A binder to this site on replication factor A protein 3, from Dacrymycetaceae, faced a mixed chemical problem. The target's strands presented hydrophobic side chains beside charged ones and exposed backbone, so covering the nonpolar surface risked stripping water from groups that would then need partners. All structures and binding effects here were computational predictions, with no experimental measurement behind them.

Target sequence: MDRPTPRINSKRMQYYVGQVVRMTGKLLRVNGDTAIIESTDGGNVEVRLSRDSHLSDPIVEIIGHVEDEHTLKMLTGSDMGSDVDLQTWDTMTELMHKFPEIFMEPDQAKPL

Starting nanobody (VHH): EVQLVESGGGLVQAGGSLRLSCVASGIRELSPTMAWYRQPPGNERDWVATIYLSRTVYADSVKGRFTVSRDNAKNTLYLQMNSLEPEDTATYYCWDQYRNIWGQGTLVTVSS

Predicted starting complex, target first:
């Protein structure tokens, strides 16, 4: 019974505090143990990096714990290259939340 | 039926150590995301730590003192608590994010 980690964008973070989520975004800046990403919906998210993280591509995927509506604690991250269409990813994200009975477990679907 | 049962709580002096266990029954394997929460007497439930597969994140108040681990062969999640402080006094709960189920809790009391 292996269910995927819910995919969210920045505006949905407030409904997922305390959960591990998946987010795609543009890596804007890295300062020591923090990074800023621009999520697929255009919102900025602070990412507290794991000690061994090595994010170097323009577009990244973060699996992280939502600490608050603006902050993720990173568990793992992956480089996604530079030719990623963020608008398409945001459309898919919103579609998944609009039809949770097809794409998500019932408890993963939170009202916006 | 899937159940989570915490154990290992008790009374311990400040500076001491305690190991909590959370045993899952009625399932073949723990979900990828498991967490520990705690509820101090008269207060809201607070996040303590989360494990995603083998990766962990901790609340700042416990980082360096607490360690989460999992034994998938025994369907058991552990919380090793070192250098305990009176402020760690709480009922400790394990949480399965995927299934959205909680254990019944185990009480930890840390005396001065």
């Amino acid at each position: 019974m292996d269910r995927p980690t819910p995919r969210i964008n920045s505006k949905r973070m407030q409904y997922y505090v305390g959960q591990v989520v998946r987010m795609t975004g543009k890596l804007l800046r890295v300062n020591g143990d923090t990074a800023i990403i621009e999520s697929t919906d255009g919102g900025n998210v602070e990412v507290r990096l794991s000690r061994d993280s090595h994010l170097s591509d323009p577009i990244v995927e973060i699996i992280g714990h939502v600490e608050d509506e603006h902050t993720l604690k990173m568990l793992t991250g992956s480089d996604m290259g530079s030719d990623v269409d963020l608008q398409t990813w945001d459309t898919m994200t919103e579609l998944m939340h609009k039809f949770p009975e097809i794409f998500m477990e019932p408890d993963q679907a939170k009202p916006l | 039926e899937v159940q989570l049962v915490e154990s290992g709580g008790g009374l311990v002096q400040a500076g001491g150590s305690l190991r909590l266990s959370c045993v899952a029954s009625g399932i073949r394997e723990l979900s990828p995301t498991m967490a520990w929460y705690r509820q101090p007497p008269g207060n809201e439930r607070d996040w303590v730590a989360t494990i995603y597969l083998s990766r962990t994140v901790y609340a700042d108040s416990v980082k360096g003192r607490f360690t989460v681990s999992r034994d998938n062969a025994k369907n058991t999640l552990y919380l090793q608590m070192n250098s305990l402080e009176p402020e760690d006094t709480a009922t400790y709960y394990c949480w399965d994010q995927y299934r959205n189920i909680w254990g019944q809790g185990t009480l930890v009391t840390v005396s001065s």

Residues are numbered sequentially along each chain, not by an antibody convention. In the starting model, the binder's CDR2 lay over the target's Ile63, His65, Lys73 and Leu75, while CDR1 and CDR3 met the target's Val20. Framework residues added polar links to the target's Gly18 and Lys73. Each trial made one substitution in the parent sequence, the best design up to that point.

## Trial 1: position 57

Changing valine 57 to proline gave what was predicted to be a severely impaired binder. In CDR2, Val57 had packed against the target's His65, Lys73 and Leu75, whereas the variant could not be placed reliably. Proline restricts the backbone and lacks an amide hydrogen, which may have spoiled the local fit.

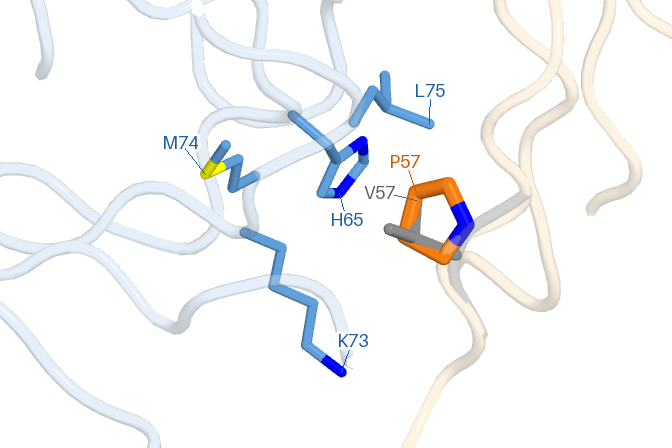
Valine 57 to proline, overlaid on the earlier pose near His65, Lys73, Met74 and Leu75, with the old side chain gray, the new one orange and target residues blue. In every panel, a dashed line is a polar contact in that particular model; the discussion ignores those that don't recur across predictions.

## Trial 2: position 58

The substitution of tyrosine 58 to aspartate was predicted to be beneficial. This CDR2 residue hydrogen-bonded to the target's Lys73 through its backbone both before and after, so the contacts did not explain the gain. A negative charge near that lysine may have helped. Asp58 joined the parent sequence.

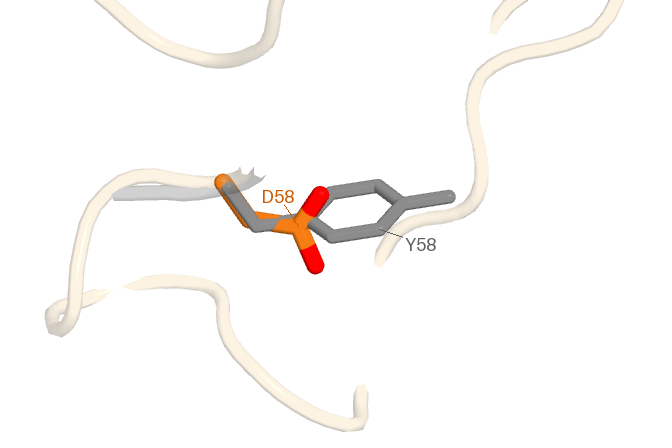
Tyrosine 58 to aspartate, with no target residue near enough to be drawn.

## Trial 3: position 95

With tryptophan 95 changed to threonine, predicted affinity came out far behind the parent's. Trp95, in CDR3, had only grazed the target's Gly18 and Gln19, yet the variant had no dependable binding pose. The large ring may have supported the binder's own loop.

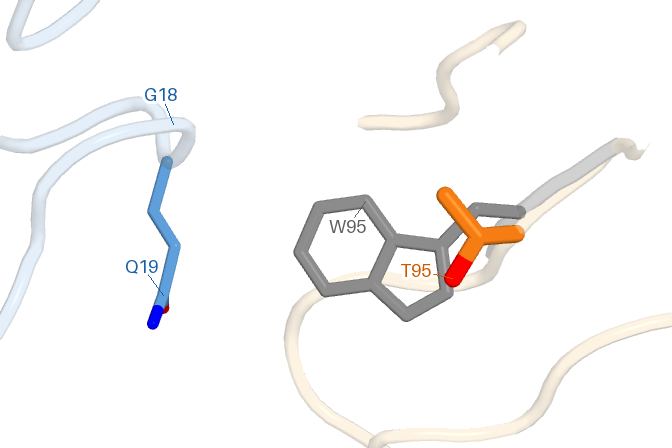
Tryptophan 95 to threonine, beside the target's Gly18 and Gln19.

## Trial 4: position 33

Changing threonine 33 to methionine sent predicted affinity down. Thr33, in CDR1, had rested on the target's Val20. The variant adopted a different pose, with Met33 against the target's Met92, Met96 and Phe103. The longer side chain may have fitted poorly at Val20, and the other hydrophobic patch apparently did not compensate.

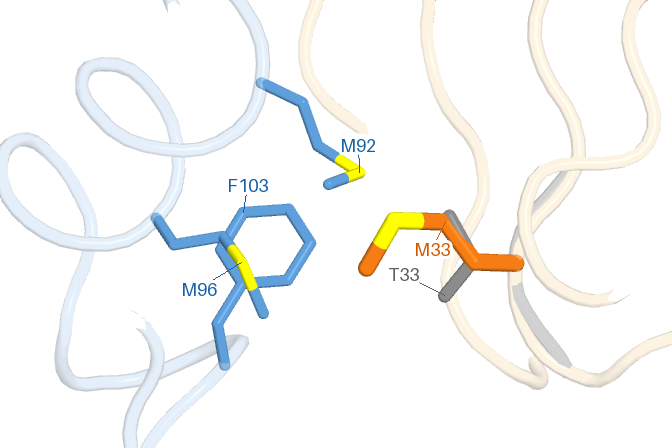
Threonine 33 to methionine, with the old binder overlaid on the new pose near the target's Met92, Met96 and Phe103.

## Trial 5: position 50

In the model, changing threonine 50 to glutamate left the binder much worse at binding. Thr50, in CDR2, had made only glancing contact with the target's Val20 and His65, and no convincing complex emerged with glutamate. A longer, charged side chain was plausibly hard to accommodate there.

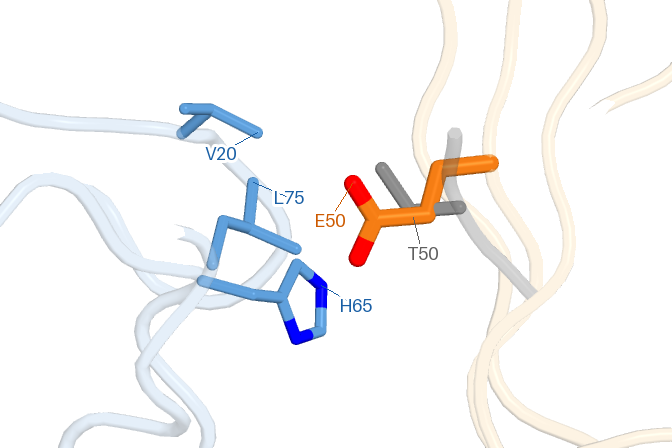
Threonine 50 to glutamate, near the target's Val20, His65 and Leu75.

## Trial 6: position 56

With threonine 56 changed to histidine, the binder was expected to bind about as well as the parent. Both side chains merely brushed the target's Leu75, suggesting that this CDR2 position had room to spare. The parent sequence kept Thr56.

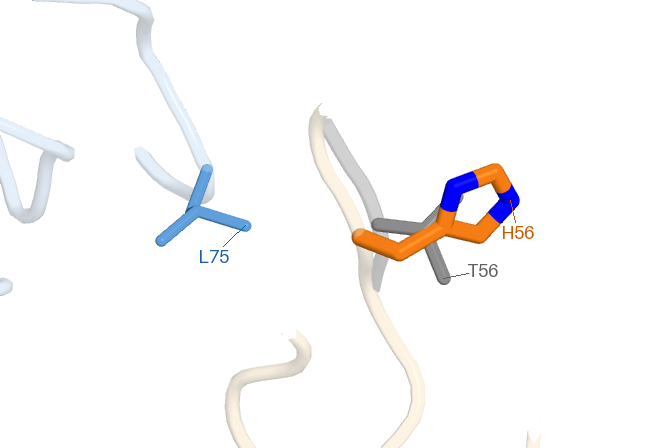
Threonine 56 to histidine, beside the target's Leu75.

## Trial 7: position 50

Changing threonine 50 to isoleucine yielded an impaired binder in the prediction. The pose shifted, and threonine's light contact with the target's Val20 and His65 gave way to isoleucine packing on its Met92 and Phe103. Since charged and nonpolar replacements had both fared worse, the position seemed to suit a small polar side chain.

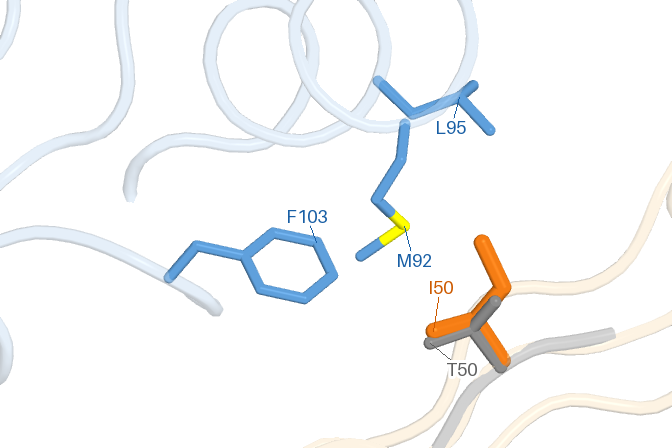
Threonine 50 to isoleucine, with the old binder overlaid on the new pose near the target's Met92, Leu95 and Phe103.

## Trial 8: position 57

The computed effect of changing valine 57 to serine was strongly detrimental. Valine's packing on the target's His65, Lys73 and Leu75 was replaced by no credible pose. Serine lacks proline's backbone restriction, so the two results together suggested that valine's branched, nonpolar side chain itself mattered.

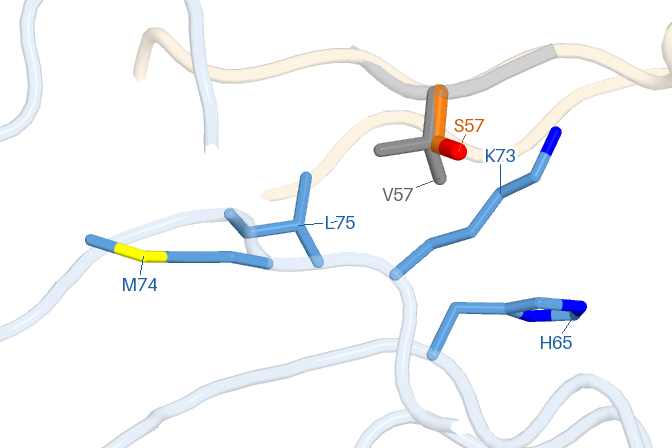
Valine 57 to serine, overlaid on the earlier pose near the target's His65, Lys73, Met74 and Leu75.

## Trial 9: position 97

After glutamine 97 was changed to phenylalanine, modelled affinity fell far short of the parent's. Gln97, in CDR3, had packed on the target's Gln19 and Val20 and hydrogen-bonded to the Val20 backbone. The variant's placement was uncertain. A phenyl ring cannot make that bond, and it adds bulk.

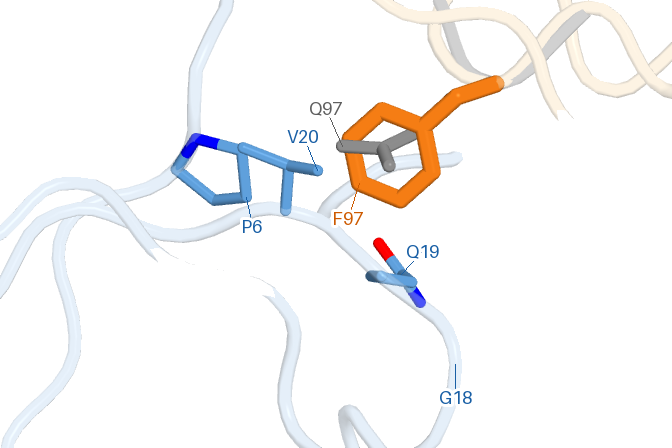
Glutamine 97 to phenylalanine, overlaid on the earlier pose near the target's Pro6, Gly18, Gln19 and Val20.

## Trial 10: position 57

Changing valine 57 to isoleucine drove predicted affinity sharply down. Isoleucine kept the branching and hydrophobicity with which valine had met the target's His65, Lys73 and Leu75, but no reliable pose was found. Taken with proline and serine, this implied a need for valine's particular size and shape.

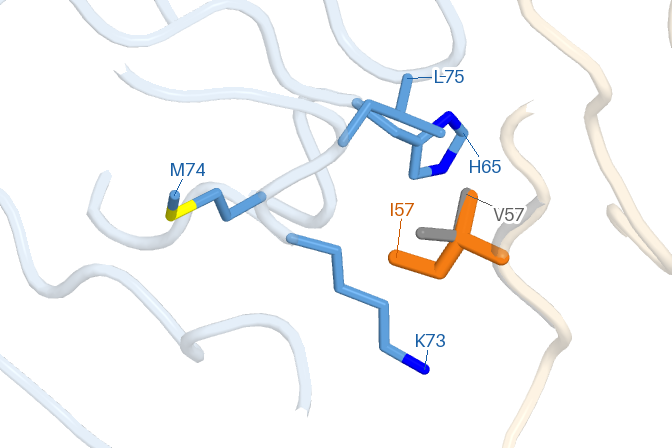
Valine 57 to isoleucine, overlaid on the earlier pose near the target's His65, Lys73, Met74 and Leu75.

## Trial 11: position 33

The change of threonine 33 to lysine appeared, in the model, to make binding far worse. Threonine had sat against the target's Val20, while the lysine variant settled into no clear arrangement. Like methionine, lysine may have been too long, and it also brought charge to a nonpolar contact.

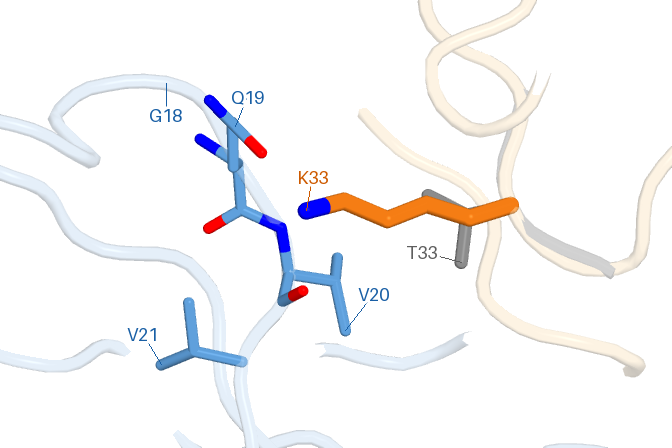
Threonine 33 to lysine, overlaid on the earlier pose near the target's Gly18, Gln19, Val20 and Val21.

## Trial 12: position 33

Once threonine 33 was changed to serine, the design was expected to be a much weaker binder than the parent. Serine kept the hydroxyl but lacked the methyl group available for packing on the target's Val20, and the pose became unreliable. Excess length could not explain this loss, so the position apparently needed threonine's compact, branched shape.

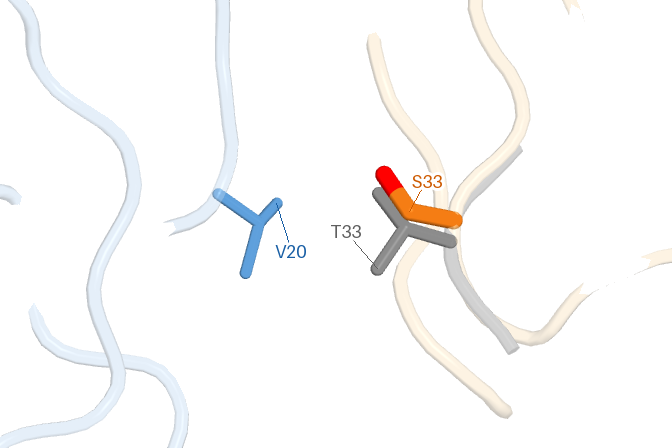
Threonine 33 to serine, beside the target's Val20.

## Trial 13: position 97

Changing glutamine 97 to threonine produced a binder predicted to be badly impaired, with no trustworthy pose. Although polar, threonine was probably too short to reproduce glutamine's packing along the target's Gln19 and Val20 or its hydrogen bond to the Val20 backbone.

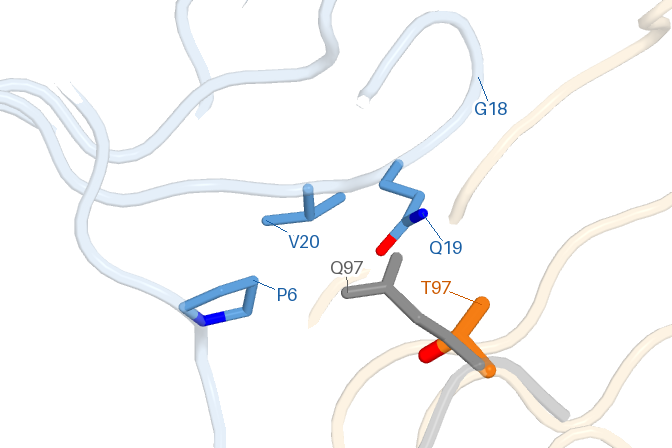
Glutamine 97 to threonine, overlaid on the earlier pose near the target's Pro6, Gly18, Gln19 and Val20.

## Trial 14: position 56

The substitution of threonine 56 to methionine was computed to be beneficial. Like threonine and histidine, methionine only skimmed the target's Leu75, and the binder's Tyr52 lost its packing on the target's Val20. A flexible, nonpolar side chain might suit the leucine's surroundings, but the contacts did not account for the gain. Met56 was carried forward with Asp58.

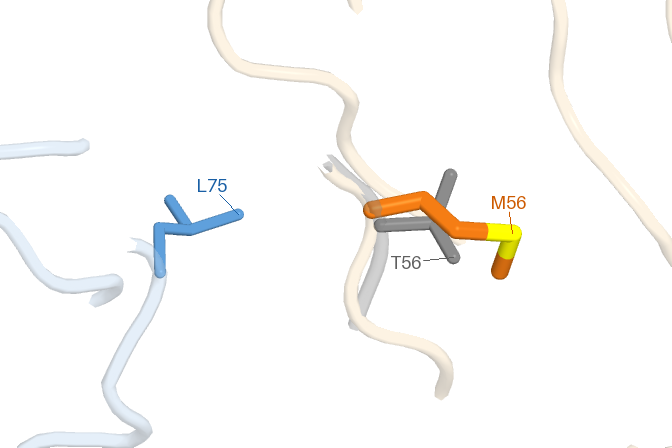
Threonine 56 to methionine, beside the target's Leu75.

## Trial 15: position 52

With tyrosine 52 changed to lysine, predicted affinity trailed the parent's by a wide margin. The CDR2 tyrosine had covered the target's Ile63, Leu75 and Thr76, and no well-defined complex was obtained without it. A flexible, charged chain was probably a poor replacement for a ring on this largely hydrophobic surface.

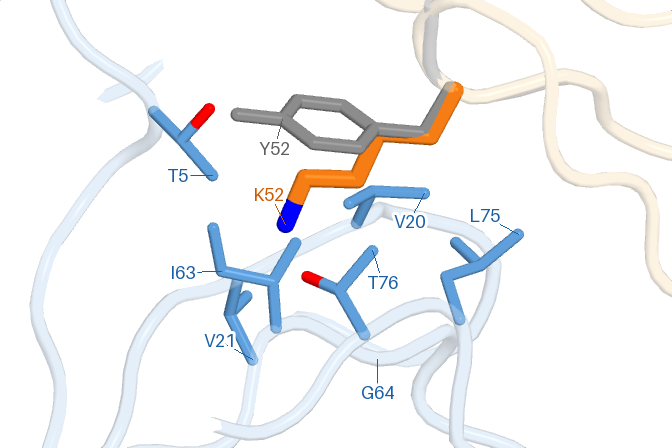
Tyrosine 52 to lysine, overlaid on the earlier pose near target residues including Val20, Ile63, Leu75 and Thr76.

## Trial 16: position 55

Changing arginine 55 to tyrosine moved predicted affinity up. In the parent's CDR2, Arg55 had packed on the target's Leu75 and Thr76 and formed a salt bridge with the target's Asp52. Tyrosine kept the packing and gave up the salt bridge. Elsewhere, the binder's Pro32 gained contact with the target's Pro4, and the binder's Tyr52 gained packing and a hydrogen bond with the target's Asp2. The gain may have come from the ring, from these contacts near the target's N-terminus, or from both. Tyr55 entered the parent sequence.

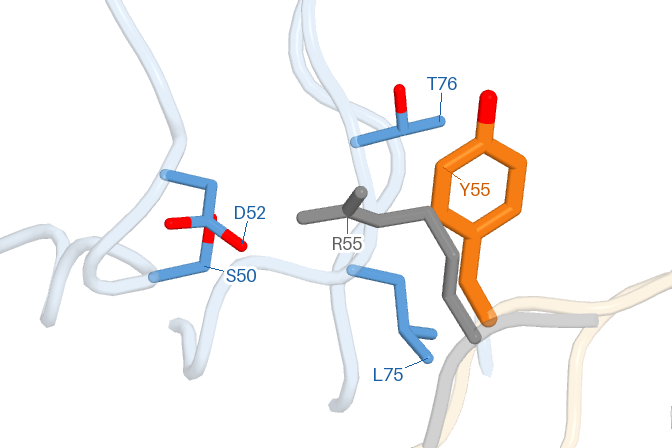
Arginine 55 to tyrosine, near the target's Ser50, Asp52, Leu75 and Thr76.

## Trial 17: position 97

In the model, changing glutamine 97 to tyrosine left the binder far less able to bind, and its position on the target was unresolved. Tyrosine offered a hydroxyl, but on a bulky, rigid ring. With phenylalanine and threonine, this suggested that glutamine's slim shape and reach let it both lie along the target's Gln19 and bond to the Val20 backbone.

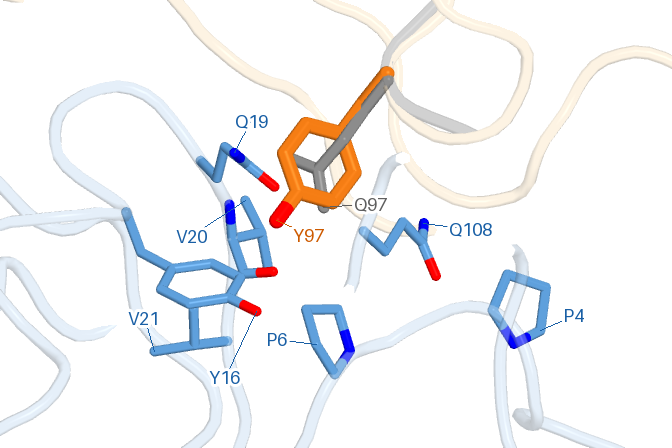
Glutamine 97 to tyrosine, overlaid on the earlier pose near target residues including Pro6, Tyr16, Gln19 and Val20.

## Trial 18: position 98

With tyrosine 98 changed to serine, the binder was predicted to be about as strong as the parent. Tyr98, in CDR3, had packed on the target's Pro4 and Glu105 and hydrogen-bonded to Glu105. Ser98 instead packed on the target's Asp2 and hydrogen-bonded to the backbone of its Arg3, while the binder's Arg99 gained packing and a salt bridge with Asp2. The binder's Pro32 lost the target's Pro4, and its Tyr52 lost Asp2. These exchanges apparently balanced, and the parent sequence kept Tyr98.

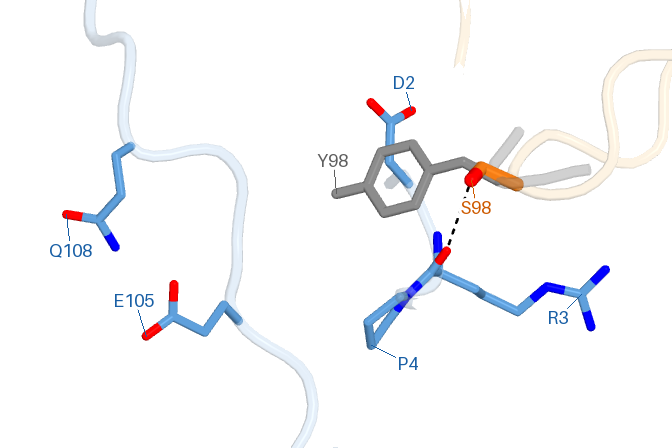
Tyrosine 98 to serine, near the target's Asp2, Arg3, Pro4, Glu105 and Gln108.

## What the predictions favored

The best design came from trial 16 and combined tyrosine 58 to aspartate, threonine 56 to methionine and arginine 55 to tyrosine, all in CDR2. It was predicted to bind far better than the starting nanobody, and its interface was modelled with confidence.

Final sequence: EVQLVESGGGLVQAGGSLRLSCVASGIRELSPTMAWYRQPPGNERDWVATIYLSYMVDADSVKGRFTVSRDNAKNTLYLQMNSLEPEDTATYYCWDQYRNIWGQGTLVTVSS

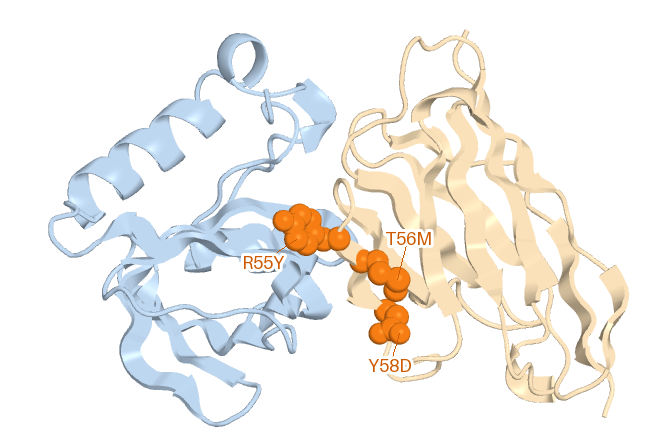
The whole final complex, with the target pale blue, the binder pale orange and the side chains that differ from the start as orange spheres.

The predictions favored close packing over the target's Val20, Ile63, Leu75 and Thr76. On the binder, that meant compact Thr33 against Val20, the Tyr52 ring across that whole patch, aromatic Tyr55 on Leu75 and Thr76, and valine specifically at position 57, against Lys73 and Leu75. Small Thr50 and bulky Trp95 were worth keeping despite their slight contact.

Around this core, the models favored well-placed polar groups. The binder's Gln97 and Tyr37 hydrogen-bonded to the target's backbone at Val20 and Gly18, respectively. Its Asp58 and Asp60 formed salt bridges with the target's Lys73 in the final model, and Asp60 also reached the target's Arg48. Binder positions 56 and 98 allowed more freedom, with methionine preferred at 56 and either tyrosine or serine serving at 98.

The predictions argued against long or charged side chains at binder positions 33 and 50, lysine at 52, and rings or a short side chain at 97. Even substitutions as conservative as threonine 33 to serine and valine 57 to isoleucine were best avoided, apparently because this site required matching shape as well as matching chemistry.